# Side-chain variants of a minibinder against a Helicobacter YlxR domain-containing protein

The target was a YlxR domain-containing protein from Helicobacter.

Target sequence: MKQPKQMRMCVKCRKRFYQKELLRLQSNGYSVCQFSGRGRSFYVCEECLGQPKTLQVIIKMNKLKPSEHHASTLKEIWNLWKK

Starting minibinder sequence: SPEEDLQDIINIFKKFAEGKEPYSYEEIEDILYILESRIDMNIEDNPKIFKEMKKDIKKAKKKLKKYINDKKKIKKILKEIEDIIKKAKKKLWQ

Modelled complex:
């Protein structure tokens, strides 16, 4: 059975992409993380992942406390996604 | 600027309400999440405008959930959301 292609929006640039083209993220209240399978998730395209302002958008959207570790956490998730 | 951000979001809701491109309820949820985040980010700078918009958007979001399977009602509610954002943008311009 053919699965319908699902379009989602990047939270940074607001452009539409196929879901497979987007990194799916979640907040656990302390940090950004990969989607766990339940709860509210959001999507970011690869072009926006390379932009510093994207992290600030993610932090504000999820009401995360400032931390020097957010950038490296997001980068690690990004690297795993592209693997 | 908040004004430019709101215009971009207005254009997305307009496209969804006009039905010129296929869209899913999940995409409506995505743009609503973005809109709600933008409202929260701007409340401190313009509390009267954005608190009113937050209240109106919350009501519209409840209607969307109630009528999730009724495409005609969803289209009408998307137009209401577009109008809510336009009202806020006009106030920012003054």
């Amino acid at each position: 059975m053919k699965q319908p292609k699902q379009m989602r929006m990047c939270v940074k640039c607001r452009k539409r992409f196929y879901q497979k083209e987007l990194l799916r993220l979640q907040s656990n209240g302390y940090s950004v993380c990969q989607f766990s399978g339940r709860g509210r998730s959001f999507y970011v395209c690869e072009e926006c992942l390379g932009q510093p302002k994207t992290l600030q958008v993610i932090i504000k959207m999820n009401k995360l406390k400032p931390s020097e570790h957010h950038a490296s956490t997001l980068k690690e998730i990004w690297n795993l996604w592209k693997k | 600027s908040p004004e430019e951000d709101l215009q971009d979001i207005i254009n997305i809701f307009k496209k969804f309400a006009e039905g010129k491109e296929p869209y899913s309820y999940e995409e409506i949820e995505d743009i609503l999440y973005i809109l709600e985040s933008r409202i929260d980010m701007n409340i401190e700078d313009n509390p009267k405008i954005f608190k009113e918009m937050k209240k109106d958007i919350k009501k519209a979001k409840k209607k969307l959930k109630k009528y999730i399977n009724d495409k005609k009602k969803i289209k009408k509610i998307l137009k209401e959301i577009e109008d809510i954002i336009k009202k806020a943008k006009k106030k920012l311009w003054q």

All structures and effects described here were computed from models of the binding interface, and none was measured.

## E27M

Swapping E27 for methionine left predicted affinity about the same, so the starting design remained the template, the best design so far and the basis for the next variant. In binder helix 2, E27 had rested against target M7 and formed a salt bridge with target R16. Methionine gave up the charge pair but lay against target M7, M9 and R16, suggesting that a long, flexible nonpolar chain could compensate through packing.

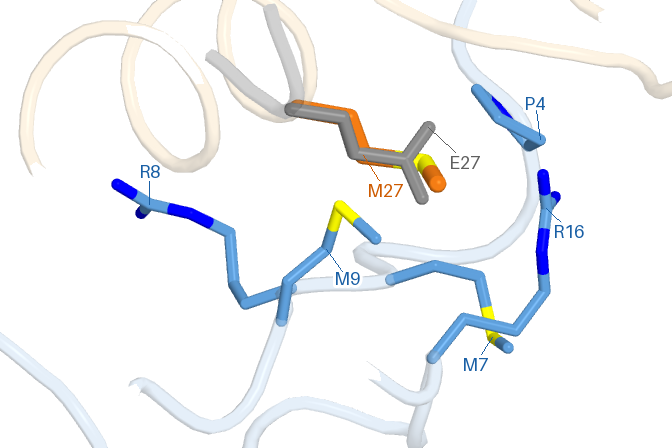
E27M beside target P4, M7, R8, M9 and R16, with the old side chain in gray, the new one in orange and target residues in blue. In every panel, a dashed line is a polar contact in that particular model; the text follows the consensus of the predictions, so the two can differ.

## E26F/E27W

The double swap E26F/E27W was computed to be highly unfavorable and was discarded. The binder glutamates had contacted target M7, R8 and R16, whereas the variant could not be placed reliably on the target. Bulky rings may have crowded this surface while removing negative charge near its arginines, but neither swap could be blamed individually.

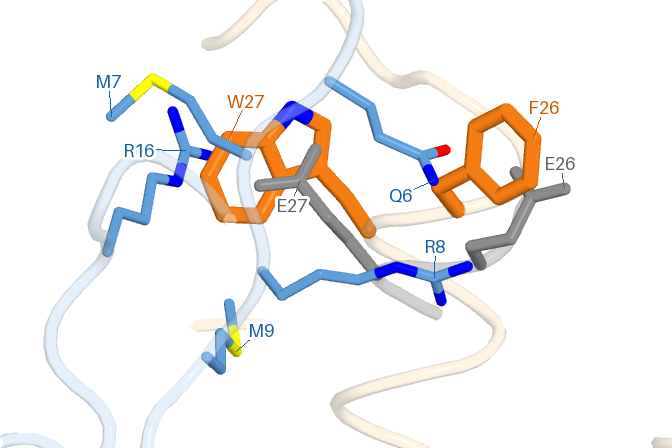
E26F/E27W with target Q6, M7, R8, M9 and R16.

## I9F/E26N

With I9F/E26N, the modelled interaction got stronger, and this variant became the template. Both positions kept their partners: F9 in binder helix 1 lay against target R14, and binder N26 against target R8. Binder Y23 also reached target R16, and target M9 gained contact with binder E27 while losing binder I12. An aromatic ring offers a broad face to an arginine, which made F9 a plausible contributor, although this variant did not separate the swaps.

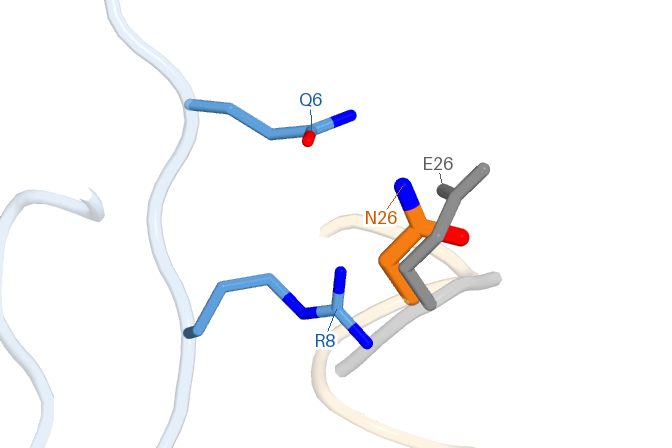
E26N with target Q6 and R8.

## E27V

Predicted affinity was lower with E27V, and the template was retained. Valine still touched target M7 and R16, but lost the salt bridge to R16 and the contact with target M9. Binder Y23 also left target R16, while binder I34 picked up target M9. Because uncharged methionine had been tolerated here, the short, branched valine probably lacked the reach to make up for the missing charge.

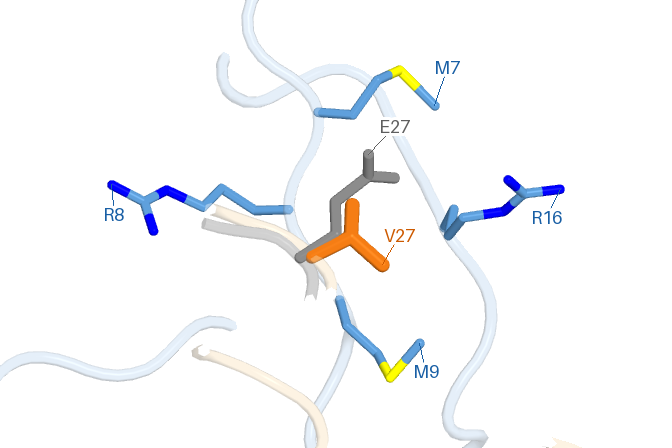
E27V with target M7, R8, M9 and R16.

## D30A/M41Y

D30A/M41Y made the modelled interaction much weaker and was set aside. In the template, binder D30 formed a salt bridge with target R8 and a hydrogen bond to the backbone of target M9, while binder M41 leaned on target K60. The variant had no dependable binding geometry. Alanine can make neither polar interaction, a likely cost, though the tyrosine may also have interfered.

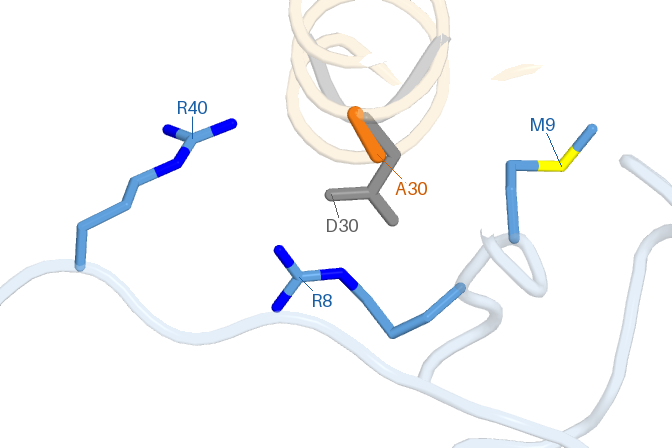
D30A with target R8, M9 and R40, the variant superimposed on the template's pose.

## Y23W/E27W

The Y23W/E27W variant had far lower predicted affinity and was not kept. Binder Y23, in the loop before helix 2, and binder E27 had both engaged target R16; with tryptophans there, the position of the binder became uncertain. This echoed E26F/E27W and suggested that position 27 had little room for a large ring, although E27W was never tested alone.

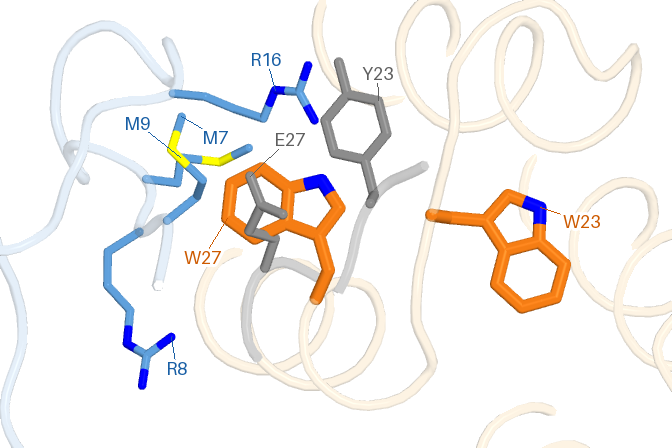
Y23W/E27W with target M7, R8, M9 and R16.

## D30I/Y33S

Combining D30I with Y33S was computed to be strongly unfavorable, leaving the template in place. No trustworthy arrangement of the complex emerged. Isoleucine removed the carboxylate that had engaged target R8 and the M9 backbone, and serine removed the ring that had covered target R40 and M61. Either loss could have mattered, and the result resembled that of the earlier variant lacking binder D30.

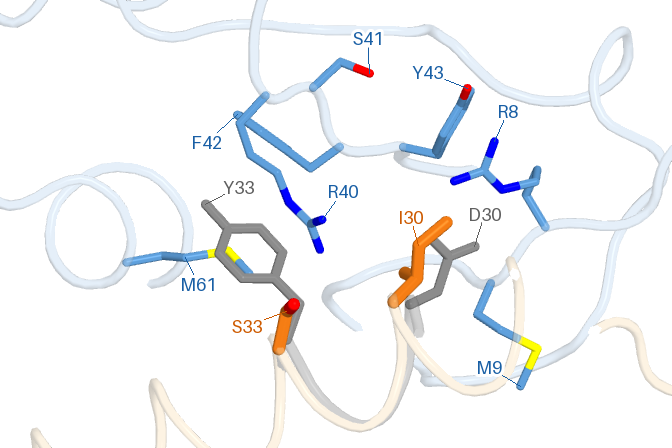
D30I/Y33S with target R8, M9, R40, S41, F42, Y43 and M61, the variant overlaid on the template's pose.

## F9I/E29R

The modelled interaction got weaker with F9I/E29R, and neither swap was retained. Isoleucine did not maintain the phenylalanine's contact with target R14. Binder E29 had had no consistent partner, and its replacement only grazed target R40, another positive residue. Target M9 lost binder E27 and I31 but regained I12, and binder E36 formed a salt bridge with target R40. Loss of the ring, added positive charge or both could have been responsible.

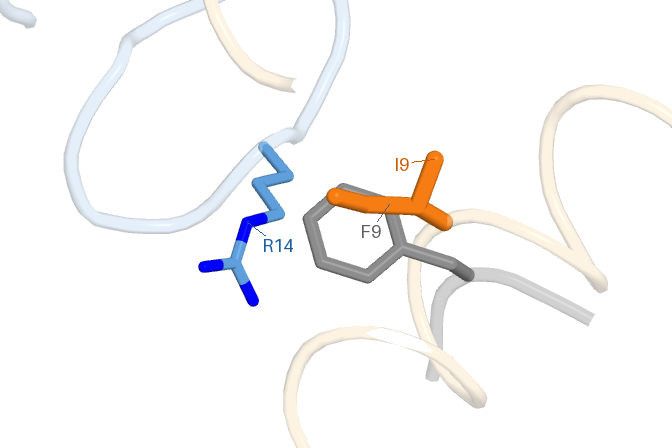
F9I with target R14.

## R38F

The single swap R38F gave higher predicted affinity and was carried into the template. R38, in binder helix 2, had held a positive charge close to target R14. Phenylalanine made only marginal contact with that residue, so relief of repulsion was a likelier explanation than direct packing. Alongside the swap, binder D5 settled against target R14 and binder F16 against target M9, while binder Y23 lost target R16.

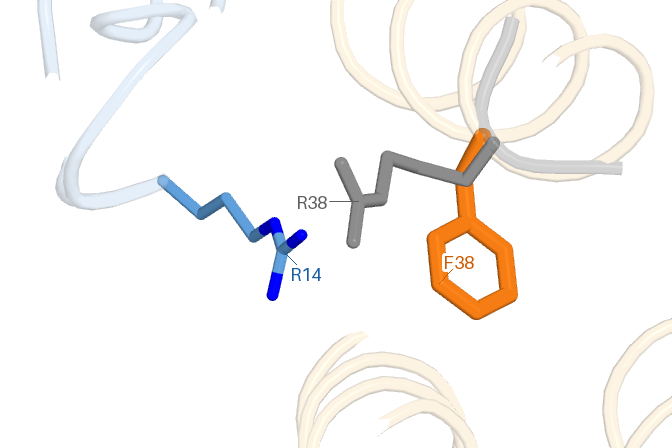
R38F with target R14.

## D8W

D8W sharply lowered predicted affinity and was rejected. The aspartate in binder helix 1 had formed a salt bridge with target R14. Tryptophan instead lay against target M9 and R14, while binder D5 and F9 lost their packing with R14 and binder F16 lost M9. New salt bridges, from binder E36 to target R40 and binder D40 to target K63, did not compensate. The large ring appeared both to remove a useful charge pair and to displace its neighbors.

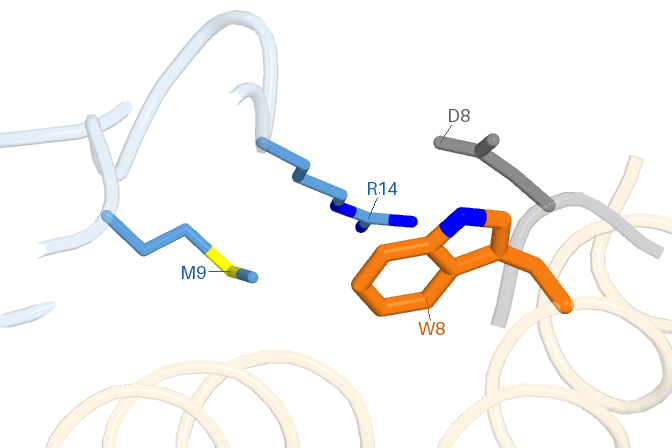
D8W with target M9 and R14.

## Y33F/S37N

Y33F/S37N was computed to be roughly neutral, and the template stayed as it was. Binder F33 covered target R40 and M61 as tyrosine had, and binder N37 kept the serine's contact with target M61. Unless the swaps offset each other, the tyrosine hydroxyl contributed little and position 37 had room for a somewhat larger polar group.

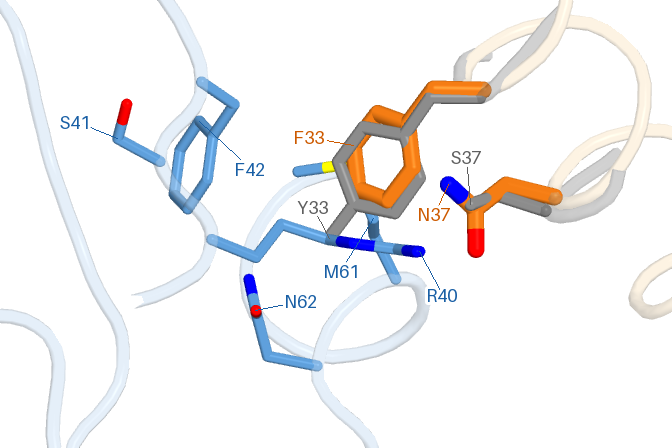
Y33F/S37N with target R40, S41, F42, M61 and N62.

## D5Y/F9Q

With D5Y/F9Q, the modelled interaction became far weaker, and the variant was dropped. Binder Y5 still touched target R14 but could not reproduce the aspartate's salt bridge, while binder Q9 left R14 and merely brushed target M9. Contacts shifted more widely too: binder F16 moved from target M9 to R16, and binder D30 lost its hydrogen bond to the M9 backbone while gaining a salt bridge with target R40. Removing both an acid and a ring from around target R14 may have let the binder slip.

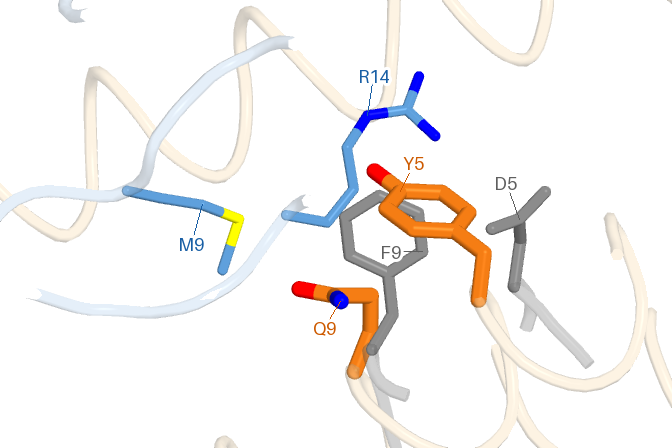
D5Y/F9Q with target M9 and R14, the template binder superimposed on the variant's pose.

## F9G

F9G alone was computed to be very unfavorable, so phenylalanine stayed. Glycine made no persistent target contact, and binder D5 also lost its packing against target R14. Binder E36 and D40 again paired with target R40 and K63, respectively, without rescuing the variant. This swap isolated the value of position 9, although glycine's poor helix propensity may have added to the cost of losing the ring.

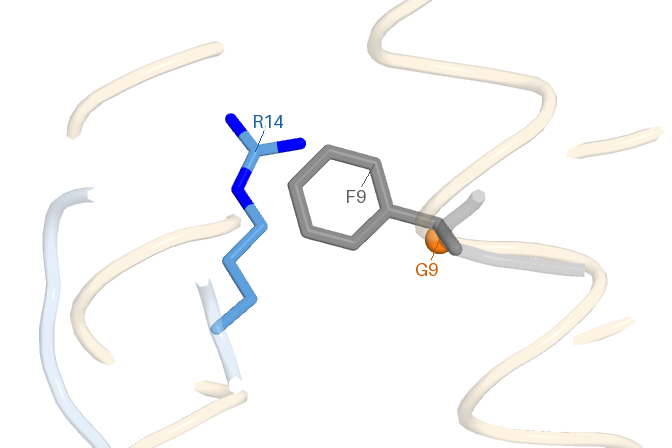
F9G with target R14.

## F16V/N26E

Predicted affinity was higher for F16V/N26E, which became the template. Valine gave up the contact of binder F16 with target M9. Binder N26 had hydrogen-bonded to target Q6 and rested on target R8, whereas the restored glutamate only skimmed R8. Binder I12 and I34 now met target M9 and binder Y23 returned to target R16, but binder D30 lost both its packing and its hydrogen bond with M9.

These mixed changes did not clearly explain the gain, though repacking around target M9 may have helped. Position 26 had now changed in opposite directions in two favorable variants, so no preference between asparagine and glutamate was established.

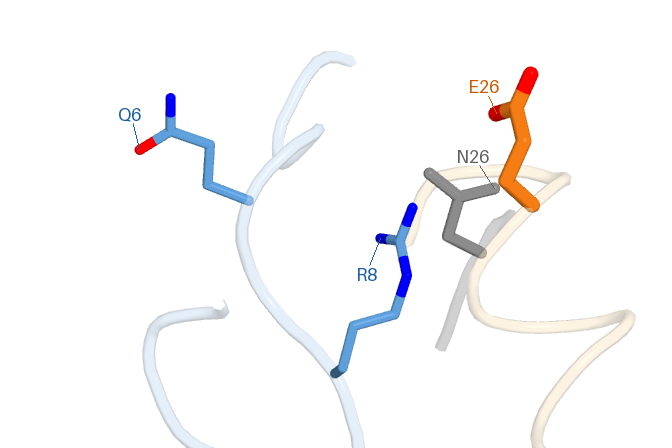
N26E with target Q6 and R8.

## E26Q/I34R

E26Q/I34R greatly weakened the modelled interaction and was not adopted. Binder Q26 made fuller contact with target R8 than glutamate had. Binder I34 had sat against the nonpolar target residues M9 and V11; arginine kept V11 and hydrogen-bonded to its backbone, but lost M9 and brought positive charge near target R14. Binder I12 also lost target M9. Repulsion of the kind inferred for binder R38 was a likely cause, although the swaps were not separated.

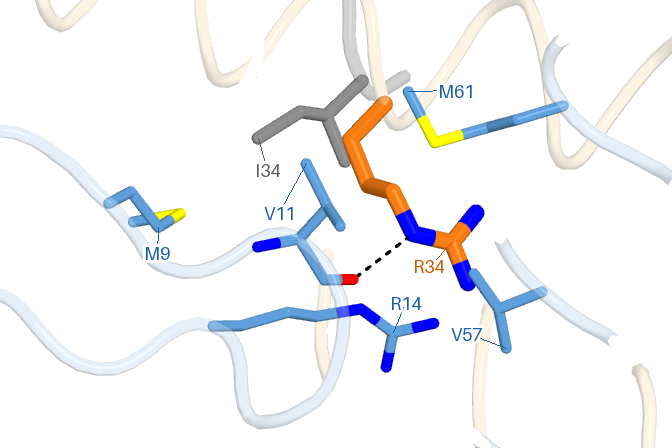
I34R with target M9, V11, R14, V57 and M61.

## P22D/Y33I

The P22D/Y33I variant was computed to be unfavorable and did not replace the template. Binder loop position 22 kept its hydrogen bond to target R16, which was made through the binder backbone. Binder I33 still touched target R40 but no longer reached target M61. Since phenylalanine had preserved both contacts, a ring seemed better suited to spanning them, although losing the proline's rigidity could also have contributed.

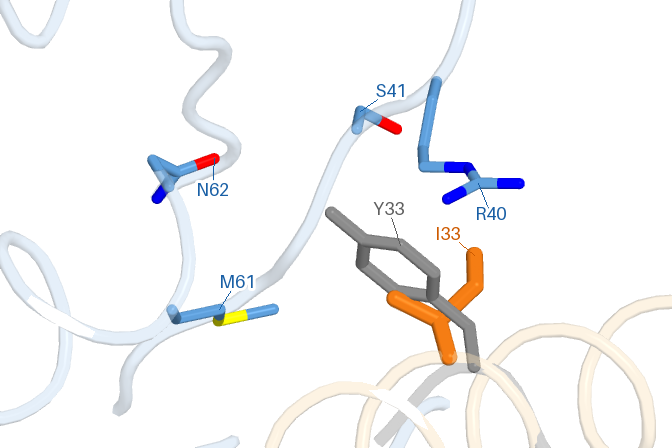
Y33I with target R40, S41, M61 and N62.

## P22S/E27D

Predicted affinity was much lower with P22S/E27D, and the template was kept. Binder S22 lost the backbone hydrogen bond to target R16, leaving only a glancing contact. Binder D27, one methylene shorter than glutamate, paired with target R8 and gave up target M7 and R16. Both positions thus loosened their hold on R16, suggesting that negative charge at position 27 was not enough without sufficient reach or a suitably placed loop.

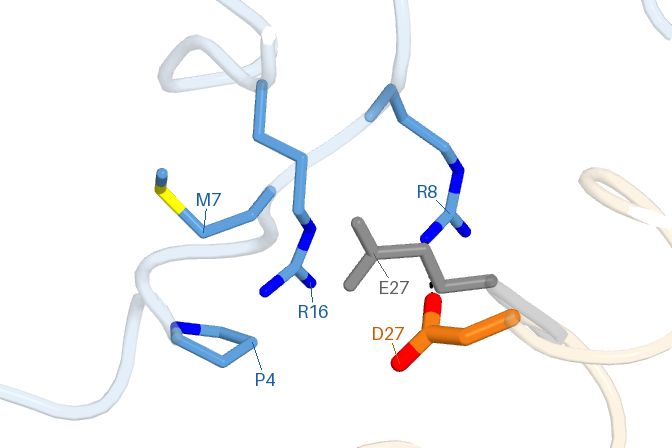
E27D with target P4, M7, R8 and R16.

## Final design: I9F/F16V/R38F

The best design overall was the template obtained with F16V/N26E. It differed from the start by I9F/F16V/R38F, position 26 having returned to glutamate. Its predicted affinity was far higher than that of the starting design, and its interface was modelled with confidence.

Final sequence: SPEEDLQDFINIFKKVAEGKEPYSYEEIEDILYILESFIDMNIEDNPKIFKEMKKDIKKAKKKLKKYINDKKKIKKILKEIEDIIKKAKKKLWQ

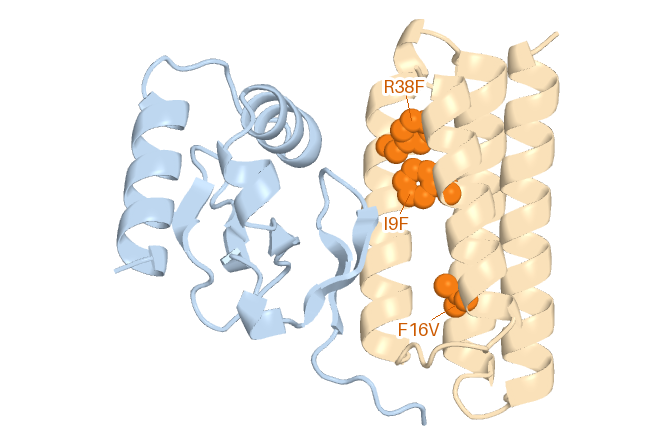
The whole final complex, with the target in pale blue, the binder in pale orange and the side chains of I9F/F16V/R38F as orange spheres.

## What the predictions favored

The predictions favored a binder that met the target's arginines with acids and rings, and its methionines with nonpolar side chains. Single swaps gave the clearest evidence around target R14, which was best served by aspartate at binder position 8, phenylalanine at 9 and an uncharged phenylalanine in place of arginine at 38. Binder D5 added a further salt bridge there. Beside this site, binder I12, I31 and I34 covered target M9, with I34 extending to target V11.

Target R16 was held by binder E21, the backbone of P22, Y23 and E27. Position 27 appeared to need a long, flexible side chain, either glutamate or methionine. Evidence from paired swaps also supported keeping binder D30, which bridged target R8 and R40 in the final design, and tyrosine or phenylalanine at 33 across target R40 and M61. Binder S37 and M41 completed the patch at target K60 and M61.

The models argued against positive charge near target R14 at binder positions 34 and 38, tryptophan at 8 or 27, short side chains at 27, and removal of the acids at 5, 8 and 30 or the rings at 9 and 33. New salt bridges elsewhere did not restore predicted affinity once the contacts around target R14 had been disturbed.